Scientist: The binder covers a surface of a Burkholderiaceae universal stress protein where a beta strand runs beside helices and loops.

The target sequence is: MYSKILVAVDGSESADRALEEALRLAAAMRSELTVVHVIDNSYLRYEVGYVDLTDLRAGLLEGGQILLDEAKAKAAAAQVTCKTLMVDEALALGDVANAIEQVAQQTGAELLVLGTHGRRGVRRLLMGSVAEALVRQCRQPVLLVHAPQTEARAGAKPASGAPVAP

The starting minibinder, 68 residues long, is: QWNRDMNVAGMILTPIGDGIYTLTAIVDDDLTYHFEGEEEDDTLFLYEIEADPDEDGENTLILKREAQ

Backbone model:
Amino acid sequence: MYSKILVAVDGSESADRALEEALRLAAAMRSELTVVHVIDNSYLRYEVGYVDLTDLRAGLLEGGQILLDEAKAKAAAAQVTCKTLMVDEALALGDVANAIEQVAQQTGAELLVLGTHGRRGVRRLLMGSVAEALVRQCRQPVLLVHAPQTEARAGAKPASGAPVAP
Amino acid sequence: QWNRDMNVAGMILTPIGDGIYTLTAIVDDDLTYHFEGEEEDDTLFLYEIEADPDEDGENTLILKREAQ
């Protein structure tokens, strides 16, 4: 039984599915759910033409807060105890995985839930760089929730970014 | 022993030969997961199996071998 679950959200469909799965598990096991969003400050490593960086940063913060507010509302509707965290201390390195691992350690999370894409048939896992790094770094079990092909995504599927087999 | 920090009620991990494992995780009466997969470098990659063998599950469970 997991008493503390951590889920990461970023606005993608796979992250939304990961949140729904984490909520199902937390409701069933009566776990505390922590929902984390990490602001990707990687834009600070590049010259960004004539873009006003104050407006860009404000948009990232507002968008992140909307994601967390929605997650908290879903948790309340499911009667799941939920804490939300926004991590904005990632420097120009853009290493979201390290931020998630630190939150997992600080909260005592026993299960990490993340979104990713899976591949049918050959059991090849489509992992983004965040999931791949967490799998290498973290000792906690990791549940990857993929967004399979759905009729709701008209016309375009994610390209065949085949998972890198470890 | 696989990661002892896992605390899912009713977890049953079974080696079925040739380095392949199955895992059943029974969370409650209405929520049960079935996985199959194999170990690579102290990490067990378990892919969810649907009741229909022609359909992939939506989840992958990744476990670390416990350091002893």
């Amino acid at each position: 039984m997991y008493s503390k679950i951590l889920v990461a959200v970023d606005g993608s469909e796979s992250a939304d599915r990961a949140l729904e799965e984490a909520l199902r598990l937390a409701a069933a096991m009566r776990s505390e759910l922590t929902v984390v969003h990490v602001i990707d400050n990687s834009y600070l490593r590049y010259e960004v033409g004539y873009v006003d960086l104050t407006d860009l940063r404000a948009g990232l913060l507002e968008g992140g807060q909307i994601l967390l507010d929605e997650a908290k509302a879903k948790a309340a509707a499911a009667q799941v105890t939920c804490k939300t965290l926004m991590v904005d201390e990632a420097l120009a390195l853009g290493d979201v995985a390290n931020a998630i691992e630190q939150v997992a350690q600080q909260t005592g999370a026993e299960l990490l839930v993340l979104g990713t894409h899976g591949r049918r048939g050959v059991r090849r896992l489509l992992m983004g760089s965040v999931a791949e790094a967490l799998v290498r770094q973290c000792r906690q079990p990791v549940l990857l929730v993929h967004a399979p092909q759905t009729e709701a995504r008209a016309g375009a599927k994610p390209a065949s970014g085949a998972p890198v087999a470890p | 022993q696989w990661n002892r920090d896992m605390n899912v009620a009713g977890m049953i991990l079974t080696p079925i030969g040739d380095g392949i494992y199955t895992l059943t995780a029974i969370v409650d009466d209405d929520l049960t997961y079935h996985f199959e997969g194999e170990e690579e470098d102290d990490t067990l990659f378990l892919y969810e199996i649907e009741a229909d063998p022609d359909e992939d599950g939506e989840n992958t469970l990744i476990l670390k071998r416990e350091a002893q």

How is each swap in the binder judged?

Colleague: Against the working design, meaning the best so far. Structures and outcomes alike are computed, not measured, with each effect drawn from comparing predicted interfaces.

Scientist: What does the first trial, R65K/A67L, do?

Colleague: It is expected to reduce affinity sharply. Both original loop residues only graze target R139, and the variant cannot be placed reliably on the target. Such faint contacts don't explain the loss.

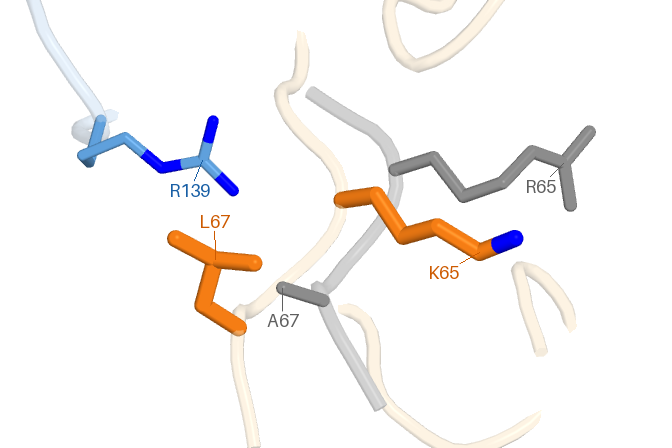
R65K/A67L near target R139, with old side chains gray, new ones orange and target residues blue. In every panel, a dashed line is a polar contact in that particular model; the discussion ignores those that don't recur across predictions.

Scientist: And L31E/N59T?

Colleague: A large reduction in affinity is expected. Binder L31 rests against target R24 and L25, and binder N59 against target L143. The variant's placement is uncertain. A charge beside target L25 may be costly, but either swap could be responsible.

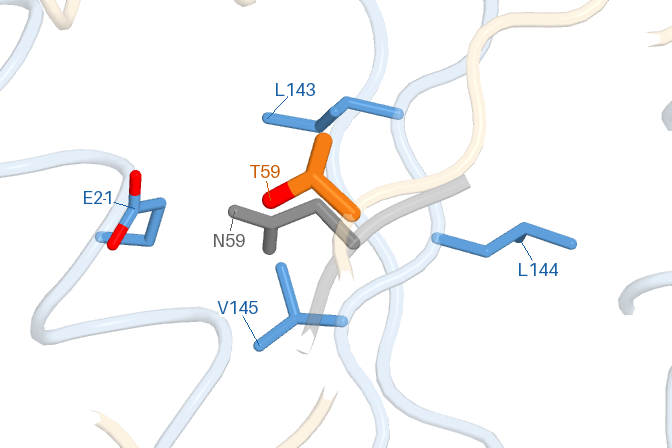
N59T with target E21, L143 and V145.

Scientist: What about N7E/K64L?

Colleague: Predicted affinity falls steeply, with no dependable binding arrangement. Binder N7 pairs its backbone with target M1 and Y2, while binder K64 hydrogen-bonds to the backbone of target V135 and R136. Leucine's side chain cannot make such bonds, which may contribute.

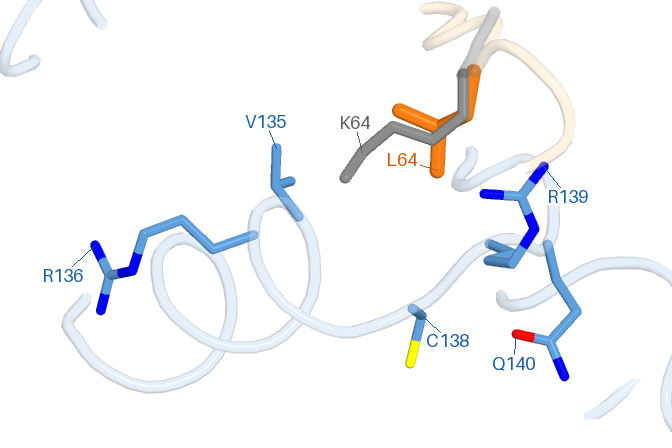
K64L with target V135, R136 and R139.

Scientist: How does M6L/L61Y fare?

Colleague: It is expected to reduce affinity greatly. Binder M6 touches target Y2, and binder L61, in strand 6, touches target L143. Tyrosine may be too bulky there, though the new contacts are unclear.

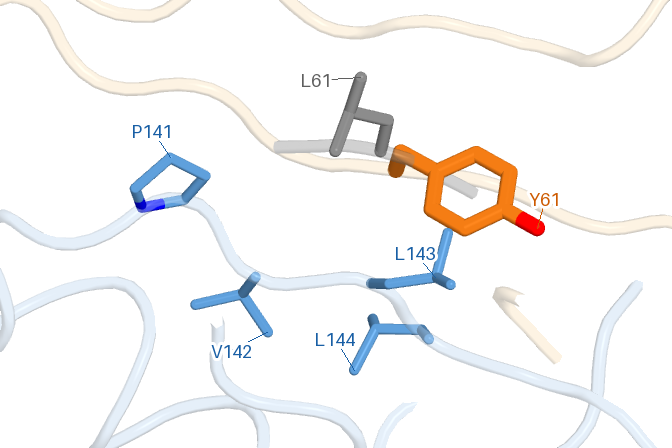
L61Y with target P141 and L143.

Scientist: And E36R/E55D?

Colleague: Expected affinity drops a long way, and the binder's position becomes uncertain. Neither its strand residue E36 nor its loop residue E55 touches the target consistently, so contacts offer no explanation.

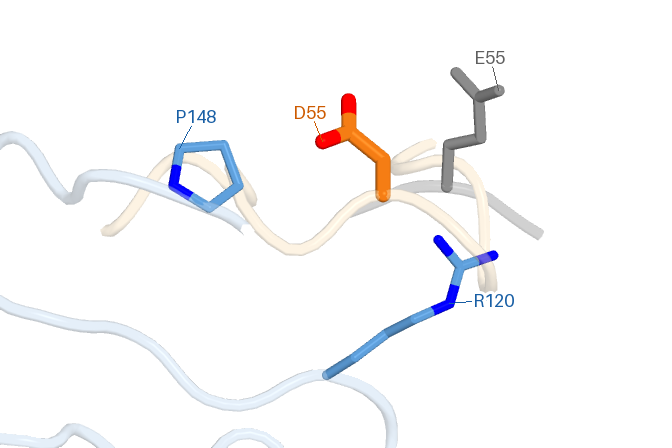
E55D with target R120 and P148.

Scientist: What if it is E36D/E55D?

Colleague: Again, affinity is expected to be much reduced, with no settled placement. Both charges are preserved, so charge reversal cannot explain both trials. The shared E55D is a suspect, but is never tried alone.

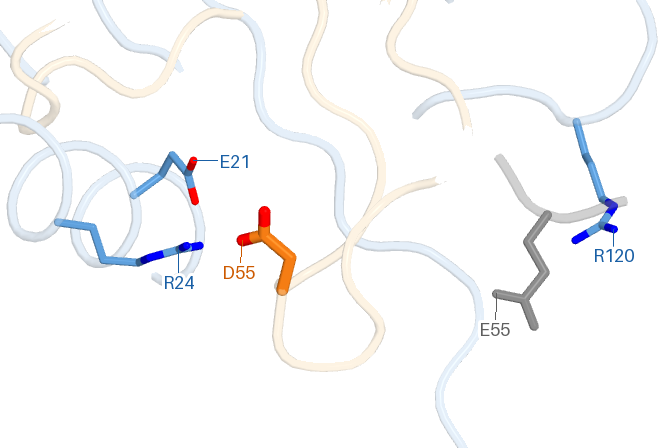
E55D with target E21, R24 and R120.

Scientist: What comes of F45R/D54E?

Colleague: A large predicted loss of affinity. Binder F45, in strand 5, brushes target V135, while binder D54 has no lasting contact. Arginine may suit that nonpolar spot poorly, but the modelled complex is too uncertain to tell.

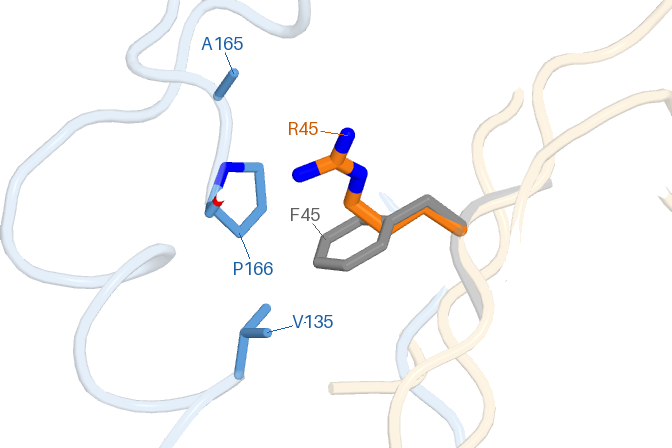
F45R with target V135, A165 and P166.

Scientist: And L61F/A67I?

Colleague: That pair is expected to reduce affinity severely. Binder L61's contact with target L143 has no reliable counterpart in the variant. This second aromatic replacement also suggests crowding, although the swap at binder A67, near target R139, could contribute.

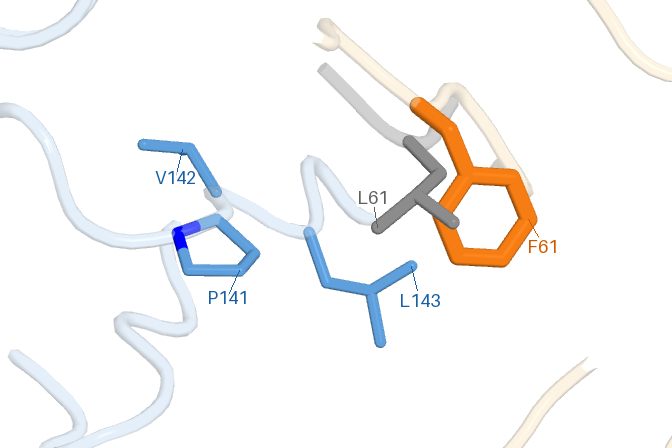
L61F with target P141, V142 and L143.

Scientist: How about D28V/Y33M?

Colleague: Much weaker binding is predicted, without a trustworthy placement. Binder D28 only skims target A28, but binder Y33 lies against target E21 and L25 and hydrogen-bonds to the glutamate. Methionine lacks both ring and hydroxyl, a plausible cost.

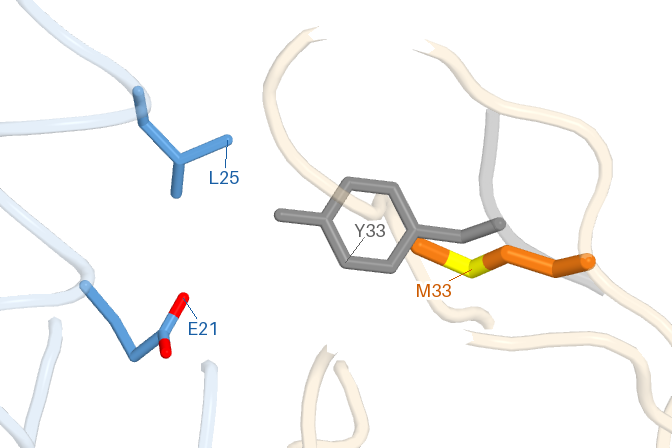
Y33M with target E21 and L25.

Scientist: What does T43I/G57Y do?

Colleague: It is expected to enhance affinity greatly, and becomes the working design. In a binder loop, G57 scarcely reaches target H146, whereas tyrosine lies against target R17 and V145 and hydrogen-bonds to target E21. Binder position 43 grazes target V135 before and after. The binder also shifts, and its E38 gains a salt bridge with target R123. The added ring and hydroxyl look useful, but neither swap is isolated.

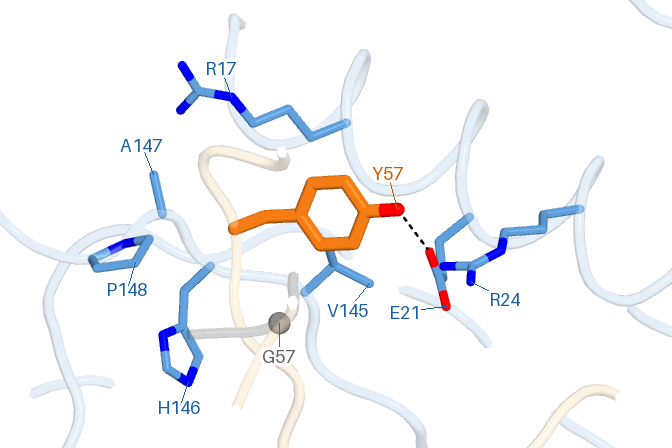
G57Y with target R17, E21 and V145.

Scientist: And E38K/R65L?

Colleague: Expected affinity is sharply reduced, and the placement becomes unreliable. Binder R65 has no regular contact now, but E38K turns the acidic partner of target R123 positive, probably replacing attraction with repulsion.

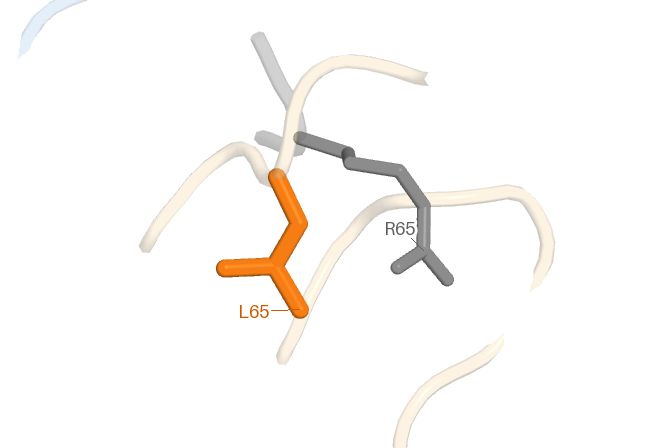
R65L, with no target residue close enough to draw.

Scientist: What about F45Y/L61P?

Colleague: Affinity is predicted to fall heavily, leaving no clear arrangement. Binder F45 currently lacks a consistent contact, while binder L61 still meets target L143. Proline has no backbone NH and may distort the strand that pairs with the target.

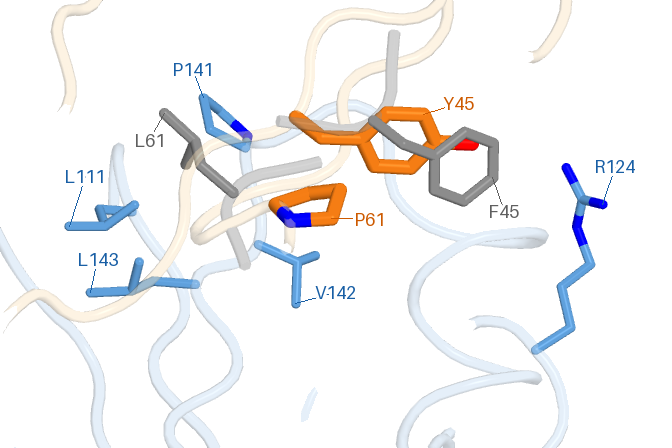
F45Y/L61P with target R124, P141 and L143.

Scientist: How does D5P/I62V fare?

Colleague: Enhanced affinity is expected, so both swaps carry forward. Binder loop position 5 makes no steady contact either way. At binder position 62, valine keeps the backbone bond to target V142 and the contact with target V135, but loses that with target L144. Binder F45 now settles against target V135, perhaps because valine leaves room. The proline could also help by stiffening its loop.

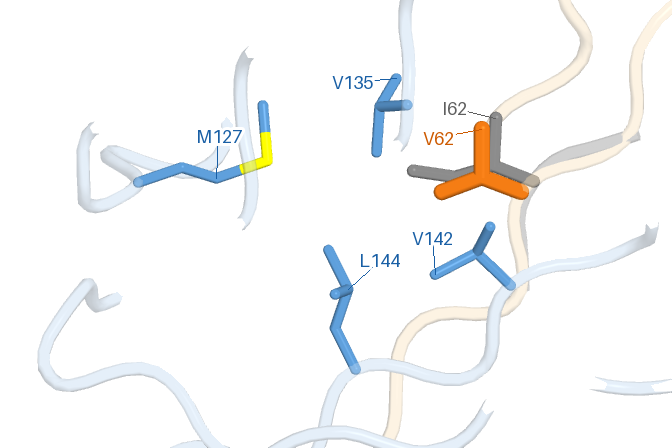
I62V with target V135, V142 and L144.

Scientist: And V27F/E38M?

Colleague: This trial is expected to reduce affinity. Binder loop residue V27 touches target M29, and phenylalanine reaches target L25 too, but methionine forfeits the salt bridge with target R123. The binder shifts, gaining contacts through its N3 and V62 while its V8 and A9 lose theirs with target P141, S3 and E110. The losses apparently outweigh the gains.

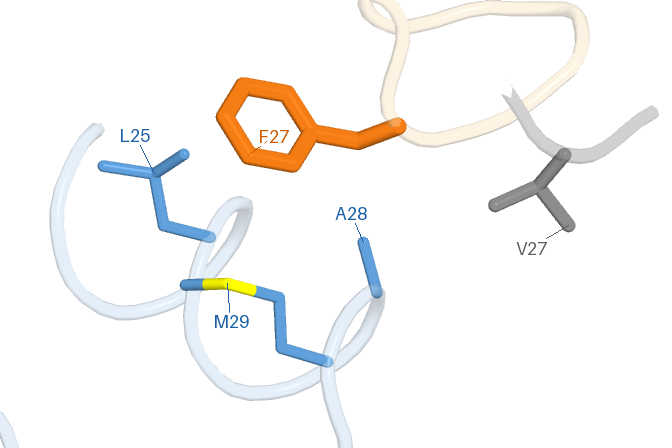
V27F with target L25, A28 and M29.

Scientist: What comes of F45Y/A51P?

Colleague: Predicted affinity goes down. Binder F45 sits against target V135, whereas tyrosine only brushes target V135 and R136, so its hydroxyl may fit poorly. Binder loop position 51 has no consistent contact either way. The binder shifts, gaining some contacts but again losing those of its V8 and A9.

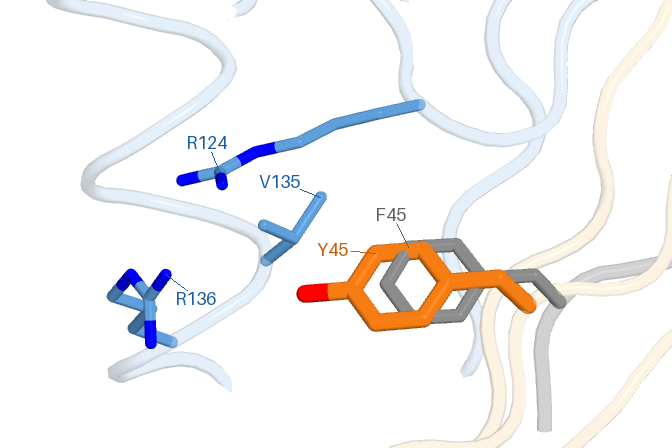
F45Y with target R124, V135 and R136.

Scientist: And D29P/N59L?

Colleague: These are expected to enhance affinity, and both join the working design. Leucine keeps the asparagine's contacts with target E21 and L143 and adds target V145, plausibly a better match for that hydrophobic strand. Binder loop position 29 stays without a steady contact. Binder D56 gains a salt bridge with target R17 and binder Y57 regains its hydrogen bond to target E21, while binder M11 and L31 lose contacts with the target helix.

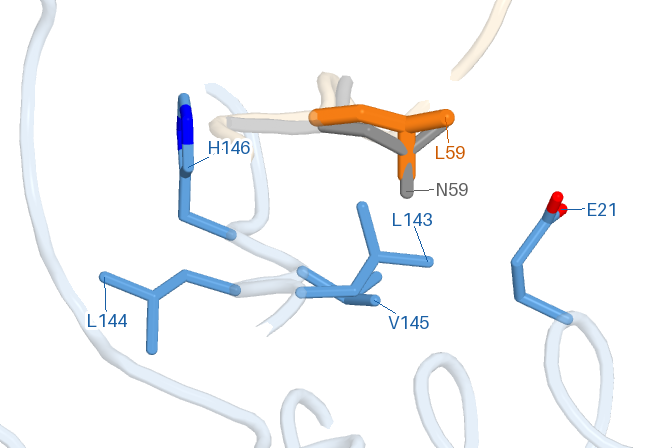
N59L with target E21, L143 and V145.

Scientist: What about Y33D/Y57N?

Colleague: A steep reduction in affinity is expected, with no credible placement. Both binder tyrosines hydrogen-bond to target E21, and between them cover target L25, R17 and V145. Shorter side chains probably cannot do both jobs, and aspartate may repel the glutamate.

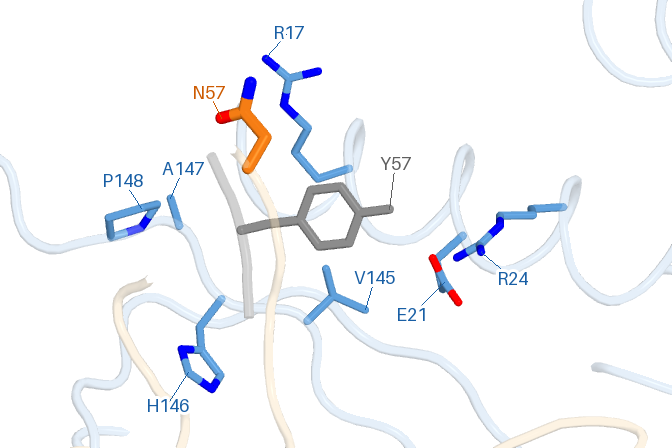
Y57N with target R17, E21 and V145.

Scientist: Which design is best overall?

Colleague: The one carrying D5P/D29P/T43I/G57Y/N59L/I62V, predicted to bind far more strongly than the start, with a confidently modelled interface.

Its sequence is: QWNRPMNVAGMILTPIGDGIYTLTAIVDPDLTYHFEGEEEDDILFLYEIEADPDEDYELTLVLKREAQ

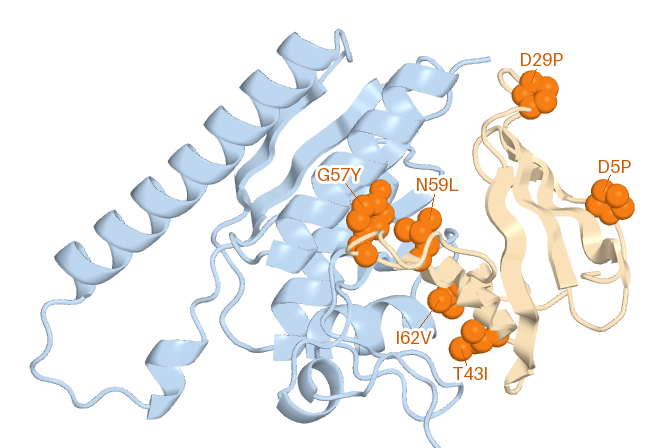
The final complex, with the target pale blue, the binder pale orange and side chains that differ from the start as orange spheres.

Scientist: So what does this target want from a binder?

Colleague: The predictions favor a strand whose positions 58, 60 and 62 pair with the backbone of target H146, L144 and V142. They favor aliphatic side chains along it: binder L59 and L61 over target L143, and binder V62 beside target V135. Around that strand, they favor binder tyrosines at 33 and 57 for target E21, a hydrogen-bond donor at 64 for the backbone of target R136, and acidic partners for target R17 and possibly R123.

They disfavor variants with aromatics or proline at binder position 61, arginine or tyrosine at 45, or replacements for binder E38 or either of those tyrosines. Because every swap comes paired with another, each single-position preference remains an inference.